Scientist: The target is a bacterial Filamentation induced by cAMP protein Fic-like C-terminal domain-containing protein.

Target sequence: MTGKFAGEIYKLLRGLAKCSLTGTEAQAALALKGQANFKDRYLGPALKAGLVEMTIPDKPRSSKQKYRLPEKGRKVLDGIKGDGE

Starting minibinder: SDEEDERIVRALEKLLEEAEKSGSSIMLSNVLFETLAVLAEAKSKRHKRIVKRILFKAIEAVERAAEAEAAAAAQQQ

The two are predicted to dock like this:
């Protein structure tokens, strides 16, 4: 019952652990393509909580903007992988 | 400390309560991600257990709110 949304969060963090991604690439990492609220439901909250960060924070609407996984986000990802619970 | 841990738990519970009242999957998702961040920094086994319980409540609430929003959007069409 908790696998769908939790699975998408895991996919987002795992994708960003490999390299920085554009918003489009990060959205593609989720299995739920066409999900209307990727930015509002996943990316925005992740940025606000400090689990994801911008590569160009002073130009948030830059066409060159990418997203990466800071240490806090890596701790969350490692917790998911190491514990599974 | 135990006092700090309780303060954090109370803050998360308040945030979850407020987000549930809104019915907004976006507000609930904000709470969910914040709860994940707290869980990642939790040190005691008891604190982790309590925060994890809040996390599962938040995940379920997000899914319910998202389903309700999708159903409402479908009716508008």
């Amino acid at each position: 019952m908790t696998g769908k949304f939790a699975g998408e969060i895991y996919k987002l963090l795992r994708g960003l652990a490999k390299c920085s991604l554009t918003g489009t690439e990060a959205q593609a990492a989720l299995a739920l393509k066409g999900q209307a609220n990727f930015k509002d439901r996943y990316l925005g909250p992740a940025l606000k909580a400090g689990l994801v960060e911008m590569t160009i924070p002073d130009k948030p609407r830059s066409s060159k903007q990418k997203y990466r996984l800071p240490e806090k986000g890596r701790k969350v990802l490692d917790g998911i992988k190491g514990d599974g619970e | 400390s135990d006092e700090e841990d309780e303060r954090i738990v109370r803050a998360l519970e308040k945030l979850l309560e407020e987000a549930e009242k809104s019915g907004s999957s976006i507000m609930l998702s904000n709470v969910l991600f914040e709860t994940l961040a707290v869980l990642a920094e939790a040190k005691s086994k008891r604190h982790k257990r309590i925060v994890k319980r809040i996390l599962f409540k938040a995940i379920e609430a997000v899914e319910r709110a998202a389903e309700a929003e999708a159903a409402a959007a479908a009716q508008q069409q």

Colleague: All structures and binding outcomes here are computational estimates, and none has been measured.

Scientist: What does Phe33His do on the binder's second helix?

Colleague: It is predicted to be severely damaging. Phe33 nestles among the target's Ile9, Tyr42, Pro45 and Ala46, whereas the histidine variant cannot be placed reliably. A smaller, more polar ring probably suits that largely nonpolar patch poorly. The starting design remains the template, the design each edit is made on and compared with.

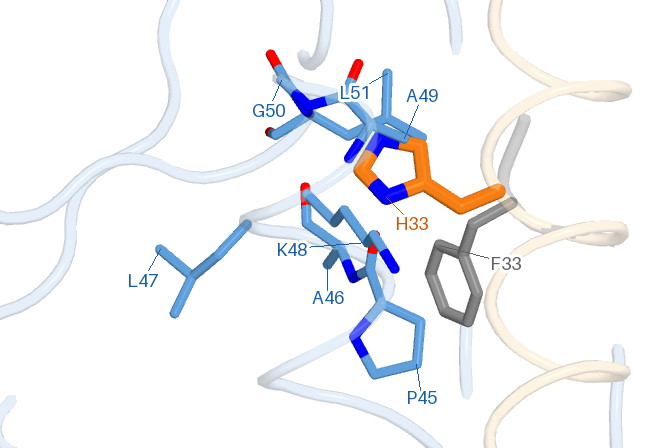
Phe33His laid onto the earlier pose near target Pro45, Ala46 and Leu51, with the old side chain gray, the new one orange and target residues blue. Only one of the repeated predictions is pictured each time, with dashes for its possible hydrogen bonds; the text follows the consensus of the predictions, so the two can differ.

Scientist: How about Asn30Thr, on the same helix?

Colleague: The modelled interaction gets weaker, so Asn30 stays. Asparagine rests against the target's Pro45, while threonine touches Lys48 instead. Binder Lys52 adds some packing with target Asp83, but that apparently doesn't make up for leaving the proline.

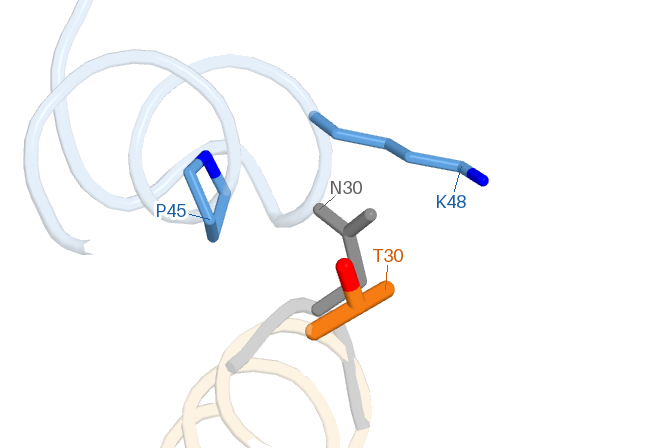
Asn30Thr with target Pro45 and Lys48.

Scientist: And the neighboring edit, Ser29Ala?

Colleague: That is computed to be highly unfavorable and is dropped. Ser29 lies against the target's Arg41 and hydrogen-bonds to its backbone. With alanine, the binding arrangement becomes uncertain. The side chains differ only by a hydroxyl, which suggests that this group helps hold the helix in place.

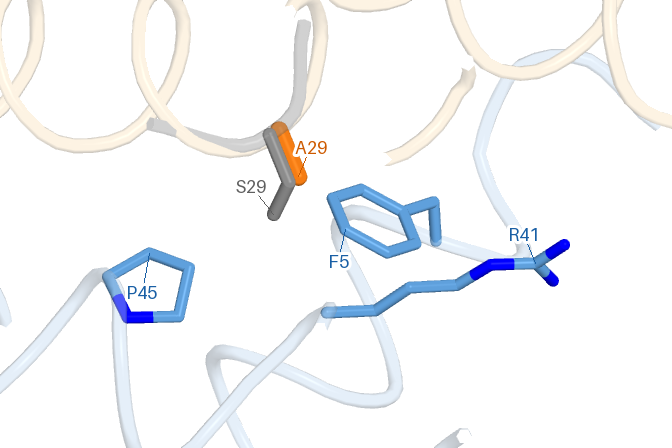
Ser29Ala with target Phe5, Arg41 and Pro45.

Scientist: What happens with Ala66Met, on the third helix?

Colleague: The modelled interaction gets stronger, and this becomes the template. Alanine only grazes the target's Arg41, while methionine reaches both Arg41 and Phe5. Its long, flexible, nonpolar side chain plausibly fills spare room beside the aromatic ring and the arginine's hydrocarbon stem. Binder Ser29 also comes to touch Phe5, although the salt bridge from binder Lys52 to target Asp83 disappears.

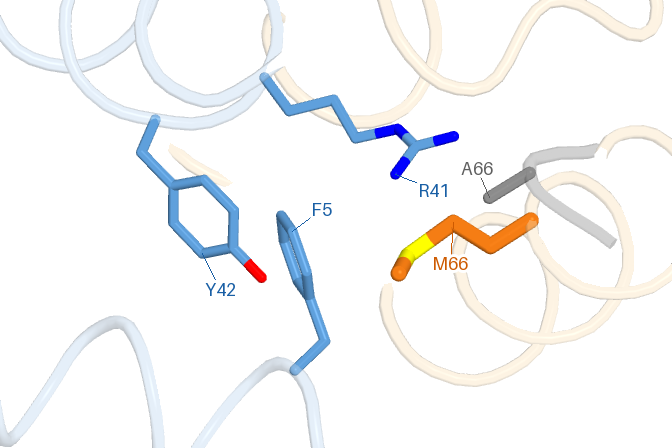
Ala66Met with target Phe5, Arg41 and Tyr42.

Scientist: How does Asn30Trp fare?

Colleague: It is predicted to be damaging, so the template keeps asparagine. Like threonine, tryptophan trades the target's Pro45 for Lys48. Binder Phe56 picks up target Glu85, but binder Ala40 loses touch with Lys75 and Val76. Since a small and a large replacement both leave Pro45, the fit against that ring may matter more than size alone.

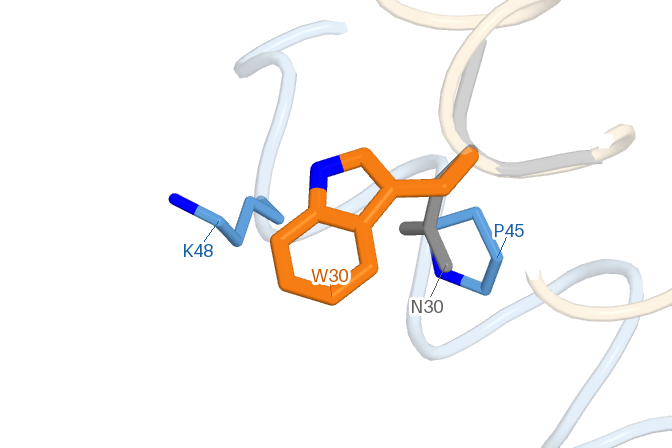
Asn30Trp with target Pro45 and Lys48.

Scientist: What comes of Ser29Gln?

Colleague: The modelled interaction gets much weaker, and serine stays. Ser29 sits against the target's Phe5 and Arg41, bonding to the latter's backbone, but glutamine yields no dependable model of the complex. It can form hydrogen bonds, yet is probably too long here. Taken with alanine, this suggests the site needs both small size and a hydroxyl.

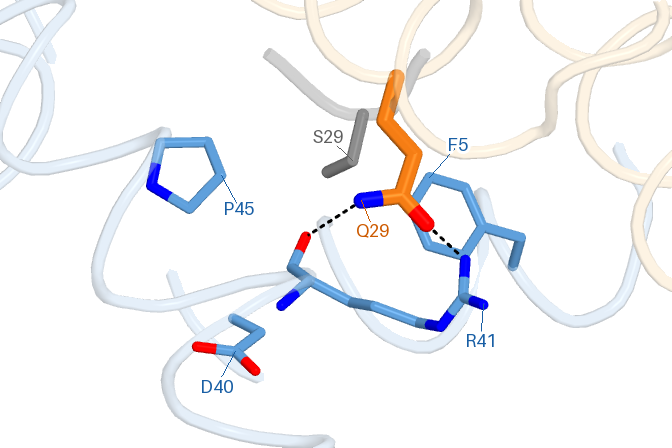
Ser29Gln with target Phe5, Asp40, Arg41 and Pro45.

Scientist: What about Leu36Ile, back along the second helix?

Colleague: It is computed to be unfavorable and isn't kept. Both isomers touch the target's Ile9, Leu51 and Val76, though binder Ala40 loses its contact with Lys75. The contacts explain little, but branching closer to the backbone may fit this hydrophobic cluster less well.

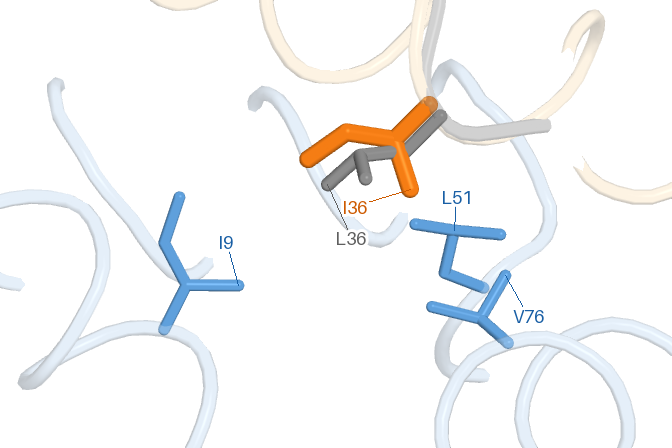
Leu36Ile with target Ile9, Leu51 and Val76.

Scientist: And Phe33Leu?

Colleague: That is predicted to be very damaging, so Phe33 remains. In this template its ring touches the target's Phe5 and Leu51 as well as Ile9, Tyr42, Pro45 and Ala46. The leucine variant has no trustworthy placement. Being hydrophobic seems insufficient, and the broad, flat ring is probably needed to fill the site.

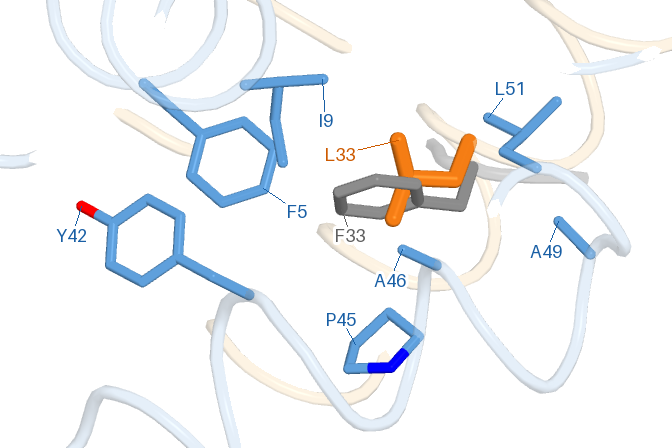
Phe33Leu with target Phe5, Ile9, Tyr42, Pro45, Ala46 and Leu51.

Scientist: What does Ile26Asp do near the start of that helix?

Colleague: The modelled interaction gets far weaker, and the edit is discarded. Ile26 leans against the target's Asp40. Aspartate forms a salt bridge with Arg41, but also puts its negative charge close to that of Asp40. Repulsion and the loss of nonpolar packing likely outweigh the new bridge.

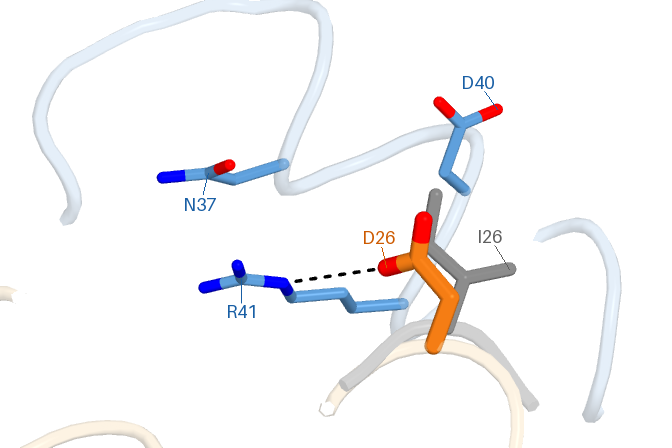
Ile26Asp with target Asn37, Asp40 and Arg41.

Scientist: How does Phe33Tyr turn out?

Colleague: It is computed to be strongly unfavorable, leaving the template unchanged. Phenylalanine's fit among the target's Ile9, Tyr42, Pro45 and their neighbors gives way to an uncertain arrangement. Tyrosine keeps the ring, but its hydroxyl may lack room or a partner. Together with histidine and leucine, it points to a site selective for both shape and nonpolar character.

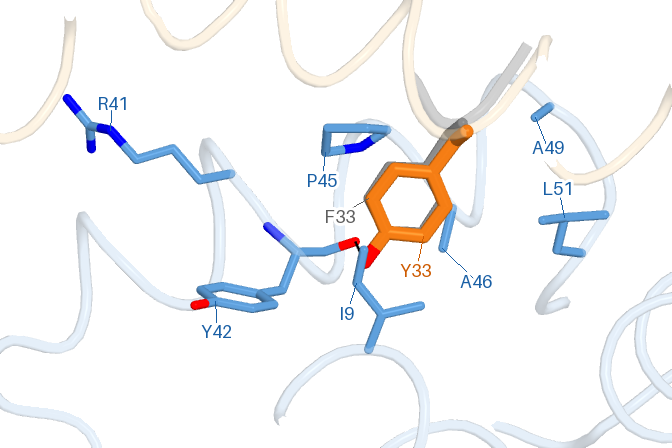
Phe33Tyr with target Ile9, Tyr42, Pro45, Ala46 and Leu51.

Scientist: What about the binder edit Glu41Asp, toward the end of the second helix?

Colleague: It is predicted to be advantageous and joins Met66 in the template. Glutamate pairs with the target's Lys75, while the shorter aspartate pairs with Lys72. The bridge from binder Lys52 to target Asp83 returns, though binder Ser29 loses Phe5 and binder Ala40 loses Val76. A shorter acid may sit better by these lysines, but the mixed changes leave the cause unclear.

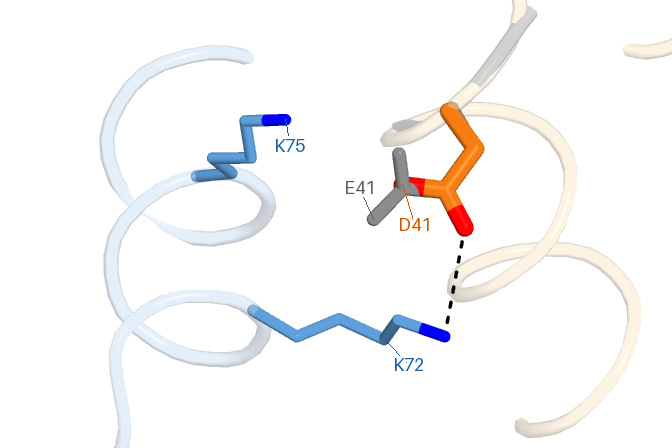
Glu41Asp with target Lys72 and Lys75.

Scientist: And Ile26Val?

Colleague: It is predicted to be tolerated, with no clear gain, so isoleucine stays. Ile26 here touches the target's Asp40 and Arg41, while valine keeps only Asp40. Given the aspartate result, staying nonpolar and uncharged seems more important than reaching the arginine.

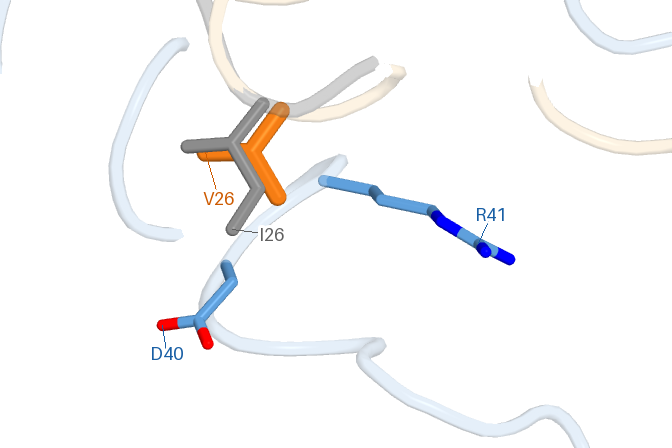
Ile26Val with target Asp40 and Arg41.

Scientist: What does Leu32Ile do on the second helix?

Colleague: It is computed to be favorable, and the template now carries Ile32. Either residue contacts the target's Phe5, so the visible differences lie elsewhere. Binder Ser29 regains Phe5, binder Glu34 meets Ala49, and binder Ile59 meets Met1. Branching near the backbone may subtly adjust how the helices settle on the target.

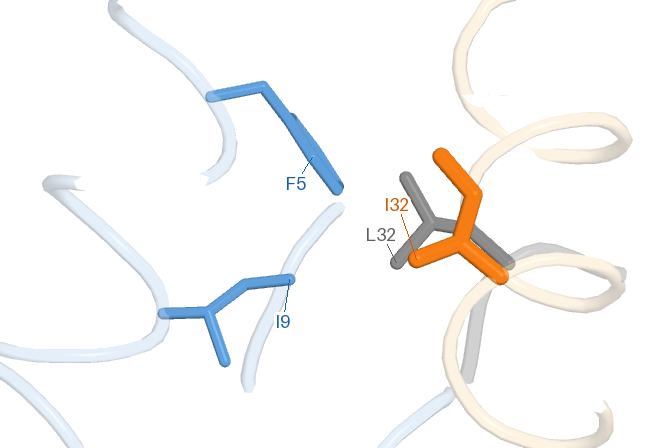
Leu32Ile with target Phe5 and Ile9.

Scientist: How about Glu63Asp, on the third helix?

Colleague: The modelled interaction stays about the same, and Glu63 is retained. Both acids hydrogen-bond to the backbone of the target's Lys4 and Phe5, so either length appears adequate. Binder Phe33 gains contact with Phe5 and binder Met66 with Lys4, without an evident benefit.

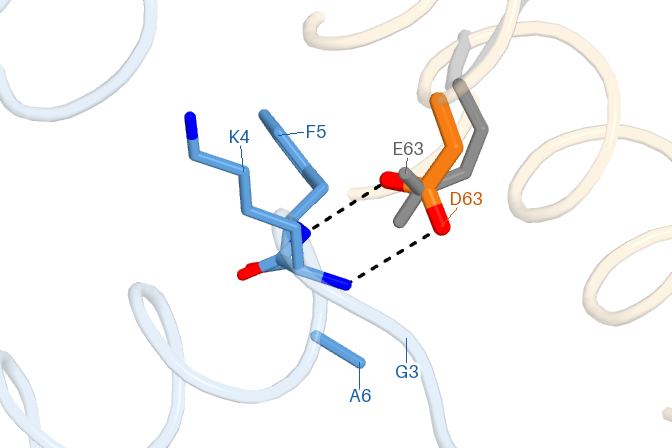
Glu63Asp with target Gly3, Lys4, Phe5 and Ala6.

Scientist: What happens with Ile32Val?

Colleague: That is predicted to be tolerated but no better, so the template keeps Ile32. Valine still lies against the target's Phe5. It shares isoleucine's early branching, consistent with shape mattering more here than an extra carbon.

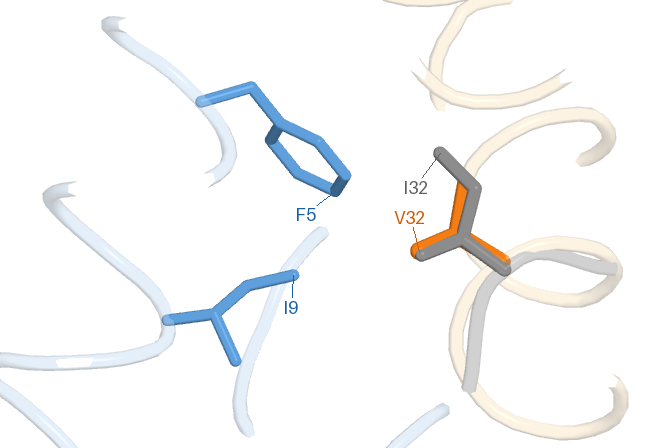
Ile32Val with target Phe5 and Ile9.

Scientist: And Leu55Ala, on the third helix?

Colleague: The modelled interaction gets weaker, so Leu55 stays. Leucine just brushes the target's Met1, and alanine makes no consistent target contact. So slight a contact hardly explains the outcome. Leucine might also support the binder's own fold.

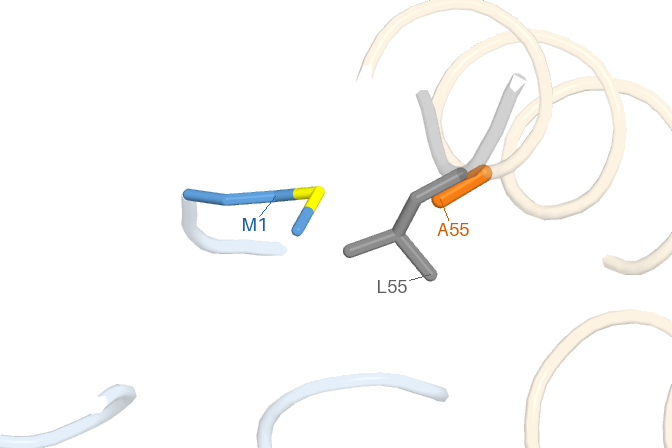
Leu55Ala with target Met1.

Scientist: Which design comes out best overall?

Colleague: The one carrying Leu32Ile + Glu41Asp + Ala66Met. Its interface is confidently modelled, and its predicted binding is far better than the starting design's.

Final minibinder: SDEEDERIVRALEKLLEEAEKSGSSIMLSNVIFETLAVLADAKSKRHKRIVKRILFKAIEAVERAMEAEAAAAAQQQ

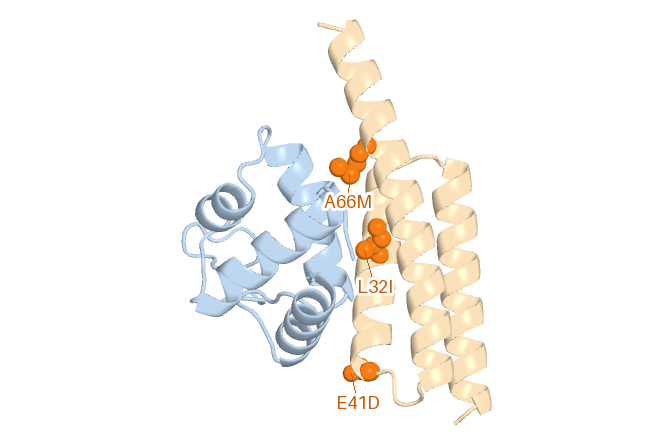
The whole final complex, with the target pale blue, the binder pale orange and side chains that differ from the start as orange spheres.

Scientist: So what does this target want from a binder?

Colleague: The predictions favor a closely fitted nonpolar center. Binder Phe33 occupies the site formed by the target's Ile9, Tyr42, Pro45 and Ala46, with binder Leu36 against Ile9, Leu51 and Val76. The target's Phe5 is best served by isoleucine or valine at binder position 32 and methionine at 66.

Around that center, they favor binder Ser29 bonding to the target's Arg41 backbone, Asn30 against Pro45, and isoleucine or valine at 26 beside Asp40. Either acid works at binder position 63, facing the backbone of Lys4 and Phe5. Aspartate is preferred at 41, where it pairs with both Lys72 and Lys75 in the final model. Binder Glu69 also bridges to the target's Arg41, though no edit tests it.

The largest predicted penalties come from replacing binder Phe33 or Ser29, even with close relatives, and from placing a negative charge beside the target's Asp40. The predictions also argue against threonine or tryptophan at binder position 30, isoleucine at 36, and trimming Leu55 to alanine.